The site on this target poses a mixed chemical problem. Nonpolar and aromatic residues (Tyr57, Leu59, Leu92, Pro100, Phe126) offer surface to be covered, while the loop through Thr56 and Gly58 exposes backbone groups that need hydrogen-bonding partners. Around them lie several arginines (Arg55, Arg63, Arg94, Arg99) and one acidic residue, Asp125. A binder must therefore bury greasy surface without stranding polar groups or crowding like charges.

The target was an AfsA-related hotdog domain-containing protein from Streptomyces buecherae, possibly one domain of it. The binder was a nanobody, numbered sequentially along the chain shown.

Target sequence: MVVSEPAEAAPYGRFVTQLLASTYHRVFAAEGGDHLSGMLLLEAMRQTALLAAGRTYGLTPSRATMATSRVLFRARAEPGLPLTCTAVPGPLGRDAPQRPSVPVTVTLTQYGRRVAEATSTVLQDF

Starting binder sequence: DVQLQASGGGSVQAGGSLRLSCVASQNIVGINIVGWYRQVPGSQRERVALIIRDSTFYAGSVEGRFTISRDNAKNSIYLQMNNLKPEDSAVYYCRAGRYYDYWGQGTQVTVSS

This is the structural model for those sequences.
């Protein structure tokens, strides 16, 4: 787990996590900075999306898959500064008539500046 | 923790009906996902029906024949099974989801031709 427990924020259905400082510093120090910008940020956003869908609809992380339609990196993450991940799950829908789906919008910020954003769908496979 | 007790299984001829019941030990109003699964020995447990909030989802093999419902006042989850077929024979398990924490013990359904 690379993110904190989610905090729900207004308006309802908005979920906020923080990249854990110990994980951020450990991964950054071990990988020379370059790996921090890509893989860790993607994982933080993935985990936050799954947590948001789980908290909103009770979807089961071990029986869910994540379809990511687009990820945009807008800025370099500054080393050593807090990273905030915000996920907004949309309405429960259907990927197929009998397969639940939840669209999730995810934004990663540092001190208000957008670092990355993603649109993804959480699918409950059962 | 929530304990679930499933009942209503039994033996029935093909074409018949059964109603499964699952009673929870606690109020299930705040539980957003409930469901029924089934398992044949040697196979993985498979989804039969789910309620997520107010939406229902069925396995293709049971759609139109099975109906899942919940009664929050009675802390109960039901599965009405109509037009039963031999391939419906399995142990049926109920679920009340907080990330898979609550399963019933199962009730055997046997459908003979």
């Amino acid at each position: 787990m690379v993110v904190s427990e989610p905090a729900e924020a207004a308006p309802y259905g908005r979920f906020v996590t923080q990249l854990l400082a110990s994980t951020y510093h450990r991964v950054f120090a071990a990988e020379g900075g370059d790996h921090l910008s890509g893989m860790l940020l993607l994982e933080a956003m993935r985990q936050t999306a799954l947590l948001a869908a789980g908290r909103t609809y009770g979807l089961t992380p071990s029986r869910a898959t994540m379809a990511t339609s687009r990820v945009l990196f807008r800025a370099r993450a500054e080393p050593g500064l807090p990273l905030t991940c915000t996920a907004v799950p949309g309405p429960l829908g259907r990927d197929a008539p009998q397969r639940p789906s939840v669209p999730v919008t995810v934004t990663l910020t540092q001190y208000g500046r957008r670092v990355a954003e993603a649109t993804s769908t959480v699918l409950q496979d059962f | 923790d929530v304990q679930l007790q499933a009942s209503g299984g039994g033996s029935v001829q093909a074409g018949g009906s059964l109603r499964l019941s699952c009673v929870a030990s606690q109020n299930i109003v705040g539980i957003n996902i409930v469901g029924w699964y089934r398992q044949v020995p040697g196979s993985q447990r498979e989804r039969v029906a789910l309620i997520i909030r107010d939406s229902t989802f069925y396995a293709g093999s049971v759609e139109g024949r099975f109906t899942i419902s919940r009664d929050n006042a009675k802390n109960s989850i039901y599965l009405q099974m109509n037009n039963l077929k031999p391939e419906d024979s399995a142990v049926y398990y109920c679920r009340a989801g907080r990330y898979y924490d609550y399963w019933g013990q199962g009730t055997q359904v046997t459908v003979s031709s």

Structures and binding effects alike were computed by a structure prediction model, not measured. Each candidate was compared with the baseline, the best design up to that point.

### Candidate 1: I52M/Y100G

I52M/Y100G and predicted binding to the target: downward. The baseline stayed as it was. Ile52, in CDR2 of the binder, packed against target Tyr57, Leu92 and Pro100, whereas Tyr100, in CDR3, made no steady contact. The model did not place either new residue confidently. Methionine is longer and more flexible than isoleucine, and may have filled the nonpolar site less well.

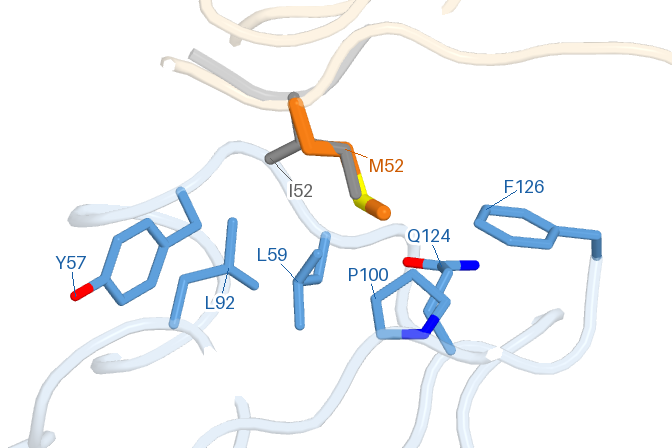
Close-up of I52M laid onto the earlier pose, near target Tyr57, Leu92, Pro100 and Phe126; old side chain gray, new one orange, target residues blue. Dashes in these pictures mark polar contacts in a single prediction; the text follows the consensus of the predictions, so the two can differ.

### Candidate 2: R53P/S55D

The predicted effect of R53P/S55D on binding was detrimental, and the baseline was kept. Both positions are in CDR2. Arg53 lay against target Tyr57, and Ser55 only grazed Leu92 and Arg94. The variant's own contacts were not resolved with confidence. Proline lacks arginine's long, charged side chain, which probably cost cover over Tyr57. An acidic residue near Arg94 might have seemed attractive, but the pair gave no sign of a benefit.

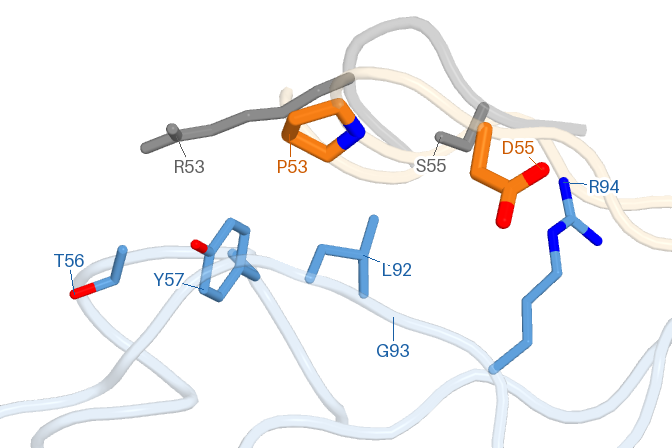
Close-up of R53P and S55D laid onto the earlier pose, with target Tyr57, Leu92 and Arg94.

### Candidate 3: I52R/R95K

The candidate assessed here was I52R/R95K, and its predicted binding was weaker than that of the baseline, which remained in place. Ile52 again gave up its packing on target Tyr57, Leu92 and Pro100. Arg95, in CDR3, had hydrogen-bonded to Thr60. No reliable placement was obtained for either replacement. The likeliest difficulty is a positive charge put into a largely nonpolar contact, although the lysine may have contributed.

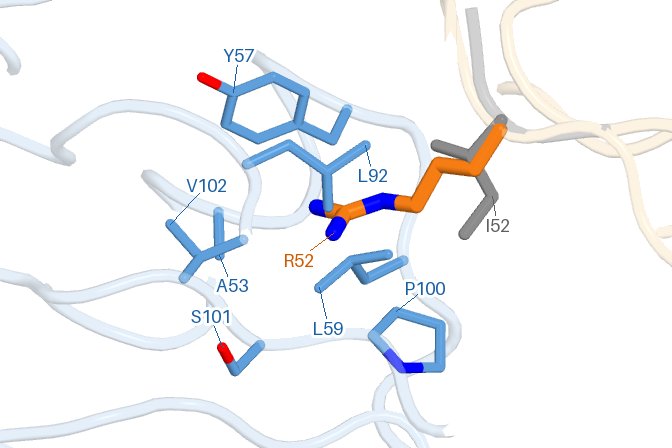
Close-up of I52R laid onto the earlier pose, with target Tyr57, Leu59, Leu92 and Pro100.

### Candidate 4: S55T/F57Y

Introduced into the binder, S55T/F57Y gave a predicted affinity that was compromised, so the baseline did not change. Phe57, in CDR2, spread over target Leu92, Arg94, Gln98, Arg99 and Pro100, while Ser55 touched the same strand only lightly. The new contacts remained uncertain. Tyrosine keeps the ring but adds a polar hydroxyl, which may have been poorly accommodated in this packed contact. The added methyl of Thr55 cannot be excluded as a cause.

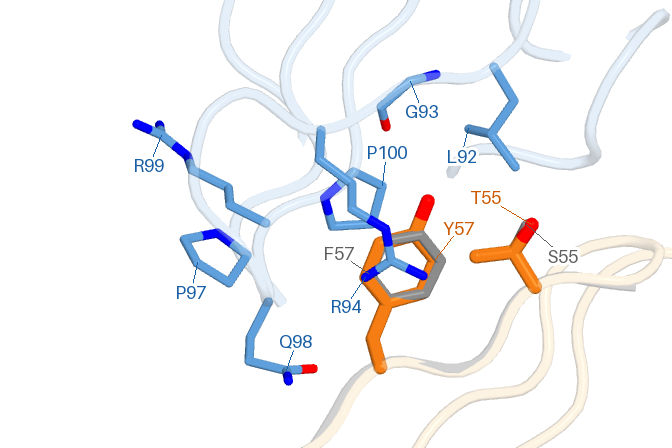
Close-up of S55T and F57Y laid onto the earlier pose, with target Leu92, Arg94, Gln98 and Pro100.

### Candidate 5: I33L/L50A

The likely effect of I33L/L50A was that binding got stronger, and this variant became the baseline. Ile33, in CDR1, had packed on target Gly58; Leu33 covered both Gly58 and Leu59. In CDR2, Leu50 had made no steady contact, whereas the smaller Ala50 packed on Phe126. Elsewhere, the binder's Arg47 formed a salt bridge with Asp125, and the backbone hydrogen bond from Tyr58 to Gln98 was lost. The gain plausibly reflects the pairing of opposite charges, but the two substitutions were not separated.

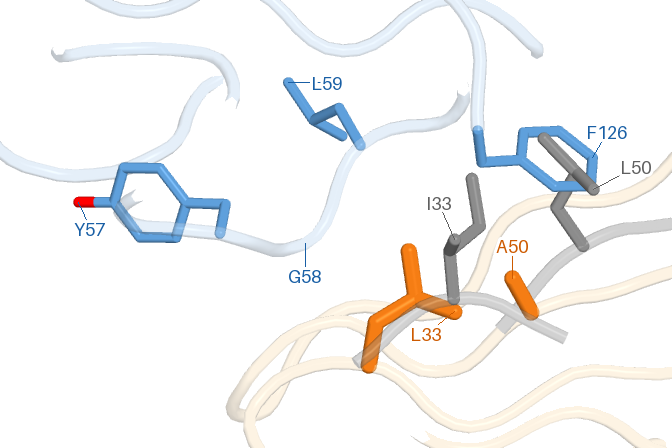
Close-up of I33L and L50A with target Tyr57, Gly58, Leu59 and Phe126.

### Candidate 6: N32P/L33Y

With N32P/L33Y, the predicted affinity of the binder for the target rose, and the variant was carried forward. In CDR1, Asn32 had hydrogen-bonded through its side chain to the backbone of target Thr56 and packed on Tyr57. Pro32 gave up that bond but packed on both residues. Tyr33 kept contact with Gly58 and exchanged Leu59 for Phe126. Packing of the binder's Tyr37 on Phe126 and of Phe57 on Arg99 disappeared, as did a hydrogen bond from Glu63 to Gln98. Added aromatic and nonpolar cover may have outweighed these losses.

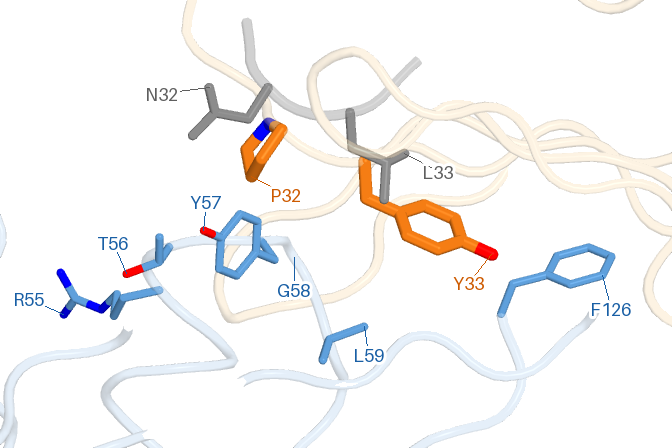
Close-up of N32P and L33Y with target Thr56, Tyr57, Gly58 and Phe126.

### Candidate 7: Y33E/Y99T

Y33E/Y99T and predicted binding to the target: sharply downward. The baseline was retained. Tyr33 had packed on target Gly58 and Phe126, and Tyr99, in CDR3, on Leu51, Arg55 and Pro61. The model gave no trustworthy position for either replacement. Glutamate would bring a negative charge to a spot where an aromatic ring had met Phe126, a probable penalty. The share due to Thr99 is unknown.

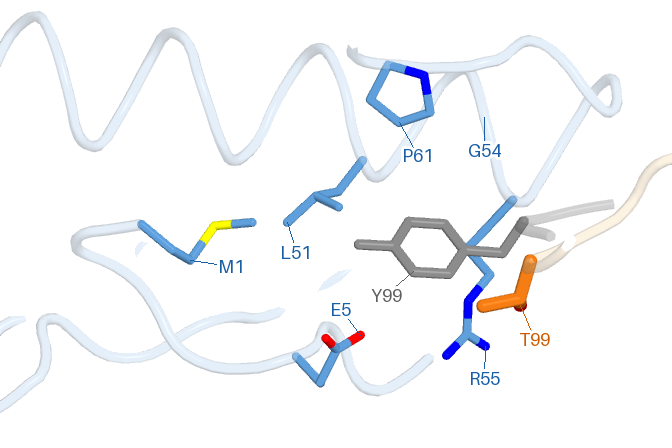
Close-up of Y99T laid onto the earlier pose, with target Leu51, Arg55 and Pro61.

### Candidate 8: A59S/Y99E

The predicted effect of A59S/Y99E on binding was strongly detrimental, leaving the baseline unchanged. Ala59, in CDR2, made only slight contact with target Gln98 and Phe126; Tyr99 packed on Leu51, Arg55 and Pro61. How the new side chains would sit was unclear. Glu99 could in principle attract Arg55, but its charge would also lie near nonpolar Leu51 and Pro61, which may have been unfavorable.

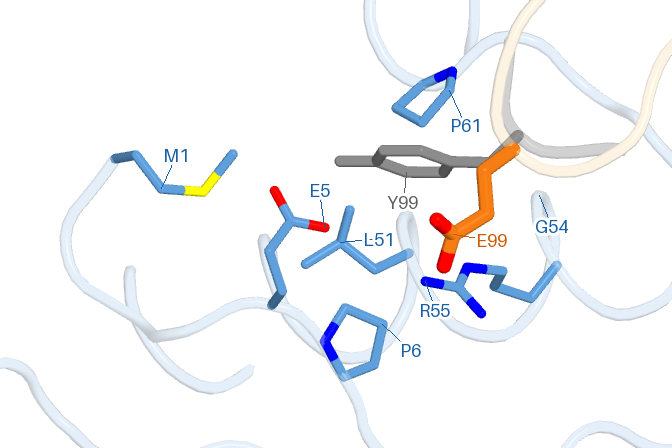
Close-up of Y99E laid onto the earlier pose, with target Leu51, Arg55 and Pro61.

### Candidate 9: R53H/A59N

The candidate assessed here was R53H/A59N, and its predicted binding was far weaker than that of the baseline, which was kept. By this stage the side chain of Arg53 hydrogen-bonded to the backbone of target Thr56 as well as packing on Tyr57. Ala59 still lay at the margin of Gln98 and Phe126. The altered contacts could not be assigned confidently. Histidine is shorter than arginine and may not have served both neighbors, though the bulkier, polar Asn59 could also have interfered.

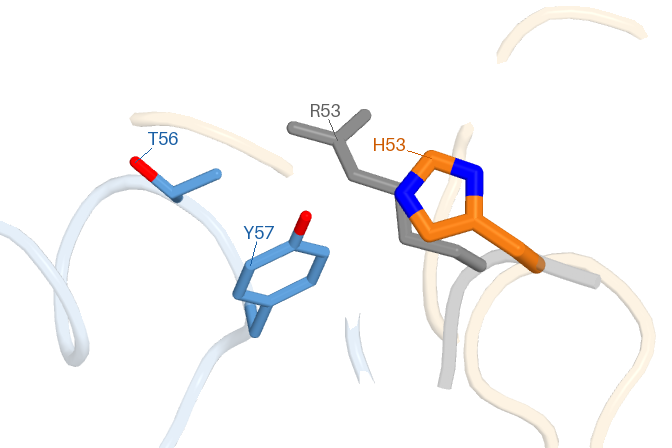
Close-up of R53H with target Thr56 and Tyr57.

### Candidate 10: I52L/F57W

Introduced into the binder, I52L/F57W gave a predicted affinity that was severely compromised, and the baseline stood. Ile52 packed on target Tyr57, Leu92 and Pro100; Phe57 covered Leu92, Arg94, Gln98, Pro100 and Phe126. Both replacements are nonpolar, yet neither was placed with confidence. Polarity is thus an unlikely explanation. Tryptophan's greater size may have been too much for a contact already filled by phenylalanine.

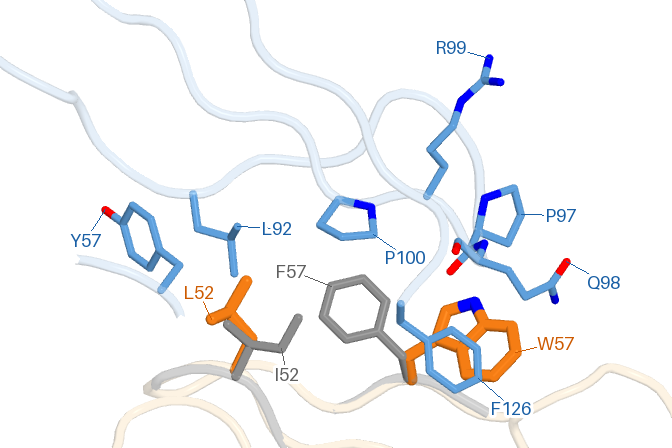
Close-up of I52L and F57W laid onto the earlier pose, with target Tyr57, Leu92, Pro100 and Phe126.

### Candidate 11: Y58F/Y99G

The likely effect of Y58F/Y99G was that binding got stronger, and the variant became the baseline. In CDR2, Tyr58 had made a backbone hydrogen bond to target Gln98; Phe58 merely brushed Gln98 and Phe126. In CDR3, Gly99 gave up the packing of Tyr99 on Leu51, Arg55 and Pro61 but formed a backbone-to-backbone hydrogen bond with Gly54. Glycine's lack of a side chain may have allowed that closer approach, though Phe58 may also have helped.

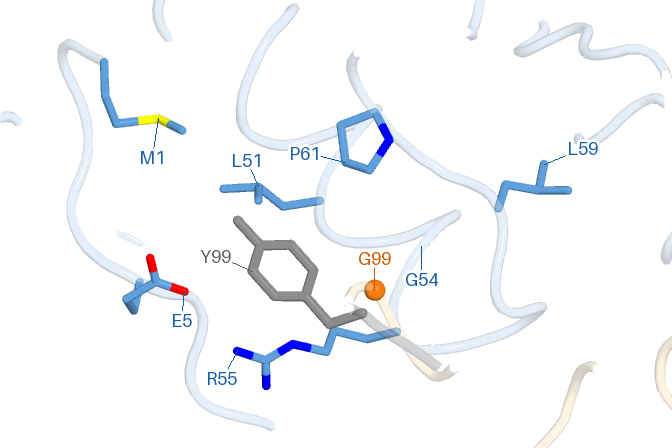
Close-up of Y99G with target Leu51, Gly54, Arg55 and Pro61.

### Candidate 12: F58T/G99I

With F58T/G99I, the predicted affinity of the binder for the target fell steeply, and the baseline was preserved. Phe58 had only light contact with target Gln98 and Phe126, while Gly99 held its backbone hydrogen bond with Gly54. The model left the replacement contacts unsettled. A branched isoleucine may have crowded the place where the two backbones met; the effect of Thr58 was not isolated.

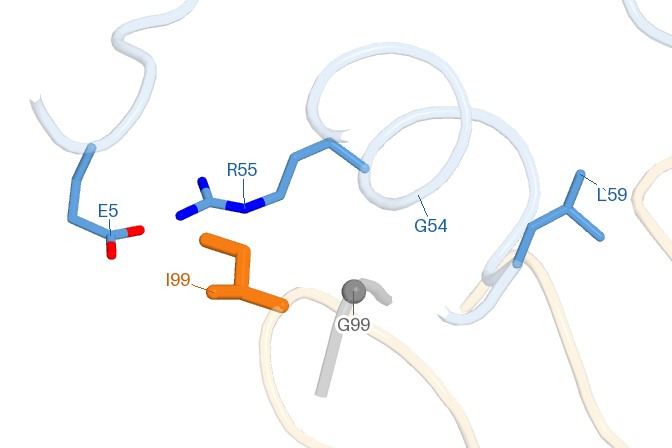
Close-up of G99I laid onto the earlier pose, with target Gly54, Arg55 and Leu59.

### Candidate 13: F58V/R98Q

F58V/R98Q and predicted binding to the target: sharply downward. The baseline was not replaced. Phe58 sat at the edge of target Gln98 and Phe126. Arg98, in CDR3, packed on Arg55 and hydrogen-bonded through its side chain to that residue's backbone. No dependable contacts were available for the variant. Valine, like threonine before it, removed the aromatic ring at position 58, which may matter more than its slight contacts suggest. The contribution of Gln98 in the binder remained open.

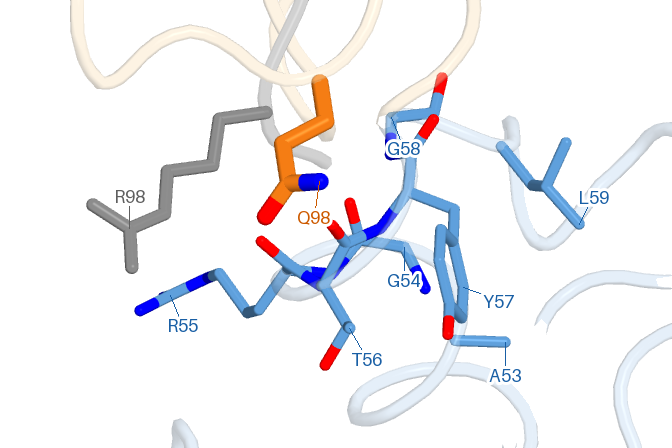
Close-up of R98Q laid onto the earlier pose, with target Arg55, Thr56 and Gly58.

### Candidate 14: A50D/R53S

The predicted effect of A50D/R53S on binding was strongly detrimental, so the baseline was held. Ala50 packed on target Phe126, and Arg53 both hydrogen-bonded to the backbone of Thr56 and packed on Tyr57. Neither new residue had a confident placement. Asp50 would introduce a negative charge beside Phe126 and close to the acidic Asp125, a likely source of repulsion. Loss of the long Arg53 side chain may have added to the damage.

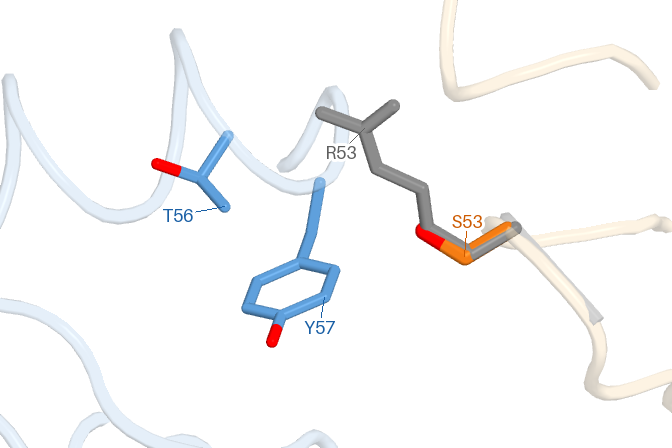
Close-up of R53S laid onto the earlier pose, with target Thr56 and Tyr57.

### Candidate 15: Y33L/G97S

The candidate assessed here was Y33L/G97S, and its predicted binding was stronger than that of the baseline, which it replaced. Leu33 kept the packing on target Gly58 but not on Phe126, which the binder's Tyr37 now contacted. In CDR3, Gly97 had barely met Gly58; the side chain of Ser97 packed there and hydrogen-bonded to its backbone. Against this, Arg95 and Arg98 lost hydrogen bonds to the backbones of Gly58 and Arg55, and Arg95 lay near the like-charged Arg63. The small polar serine probably helped by satisfying the loop backbone.

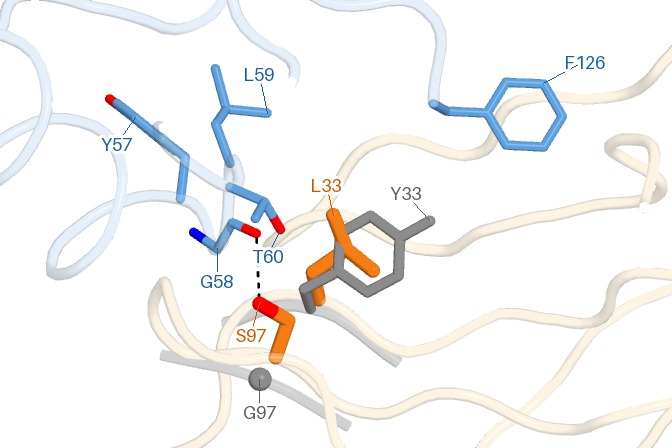
Close-up of Y33L and G97S with target Gly58, Leu59 and Phe126.

### Candidate 16: I52R/G99D

Introduced into the binder, I52R/G99D gave a predicted affinity that was severely compromised, and the baseline remained. Ile52 packed on target Tyr57, Leu92 and Pro100, and Gly99 hydrogen-bonded, backbone to backbone, with Gly54. The variant's contacts could not be read reliably. As in the earlier I52R candidate, a charged side chain was probably ill suited to this nonpolar contact. Asp99 also replaced the glycine, so the blame cannot be divided.

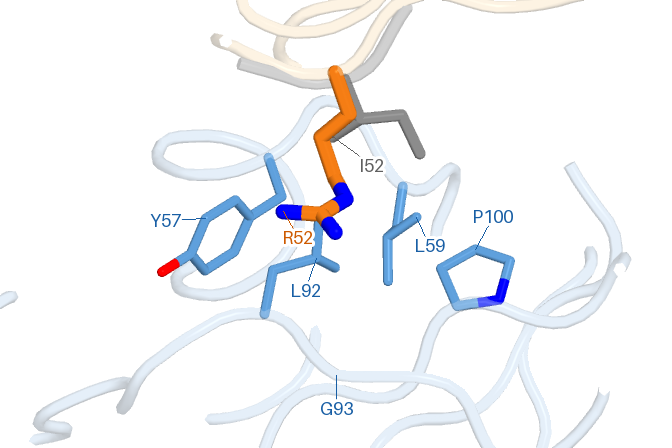
Close-up of I52R laid onto the earlier pose, with target Tyr57, Leu92 and Pro100.

### Candidate 17: R95K/S97T

The likely effect of R95K/S97T was that binding got much weaker, and the baseline was unchanged. Arg95 had hydrogen-bonded to target Thr60; Lys95 did not, yet still placed a positive charge near Arg63. Thr97 packed on Gly58 but lost the hydrogen bond that Ser97 made to its backbone. The binder's Arg47 also lost its hydrogen bond to Gln98. The probable cause is lost polar contact without relief of the charge repulsion.

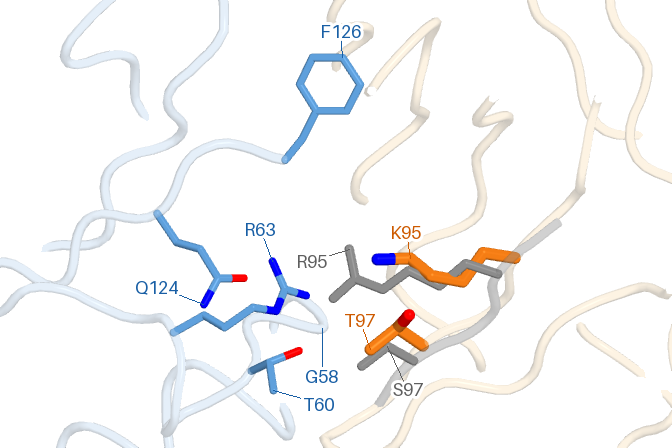
Close-up of R95K and S97T with target Gly58, Thr60 and Arg63.

### Final design

The best design overall was the Y33L/G97S variant from candidate 15. Relative to the start it carried N32P, I33L, L50A, Y58F, G97S and Y99G. Its predicted binding was far stronger than that of the starting design, with a confidently modelled interface.

Final binder sequence: DVQLQASGGGSVQAGGSLRLSCVASQNIVGIPLVGWYRQVPGSQRERVAAIIRDSTFFAGSVEGRFTISRDNAKNSIYLQMNNLKPEDSAVYYCRASRGYDYWGQGTQVTVSS

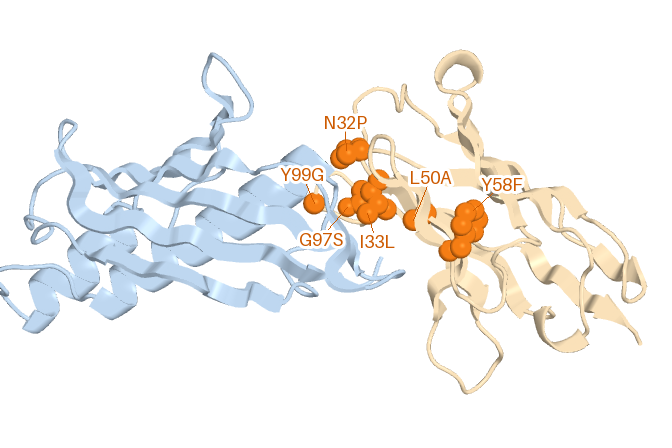
The whole final complex, target pale blue and binder pale orange, with the side chains that differ from the start shown as orange spheres.

### What this target wants from a binder

The predictions favor a nonpolar CDR2 core: Ile52 against target Tyr57, Leu92 and Pro100, and Phe57 across Leu92, Arg94, Pro100 and Phe126. Every replacement tried at either position, even a conservative one, came in a weaker candidate, though always with a partner. Position 58 appears to prefer an aromatic residue, and position 50 a small, uncharged one beside Phe126.

Around that core, arginines suit specific tasks: Arg47 pairs with Asp125, Arg53 reaches Thr56 and Tyr57, and Arg95 bonds to Thr60. Substitutions at 53 and 95 accompanied losses; Arg47 was never varied. At the Thr56–Gly58 loop, Pro32 and Leu33 provide compact nonpolar cover, and Ser97 a small hydrogen-bonding side chain. Gly99 allows backbone contact with Gly54.

The predictions advise against charge at positions 33, 50 and 52, against side chains in place of Gly99, and against assuming that a similar residue will do. Since substitutions were tested in pairs, these remain preferences to test singly, not established rules.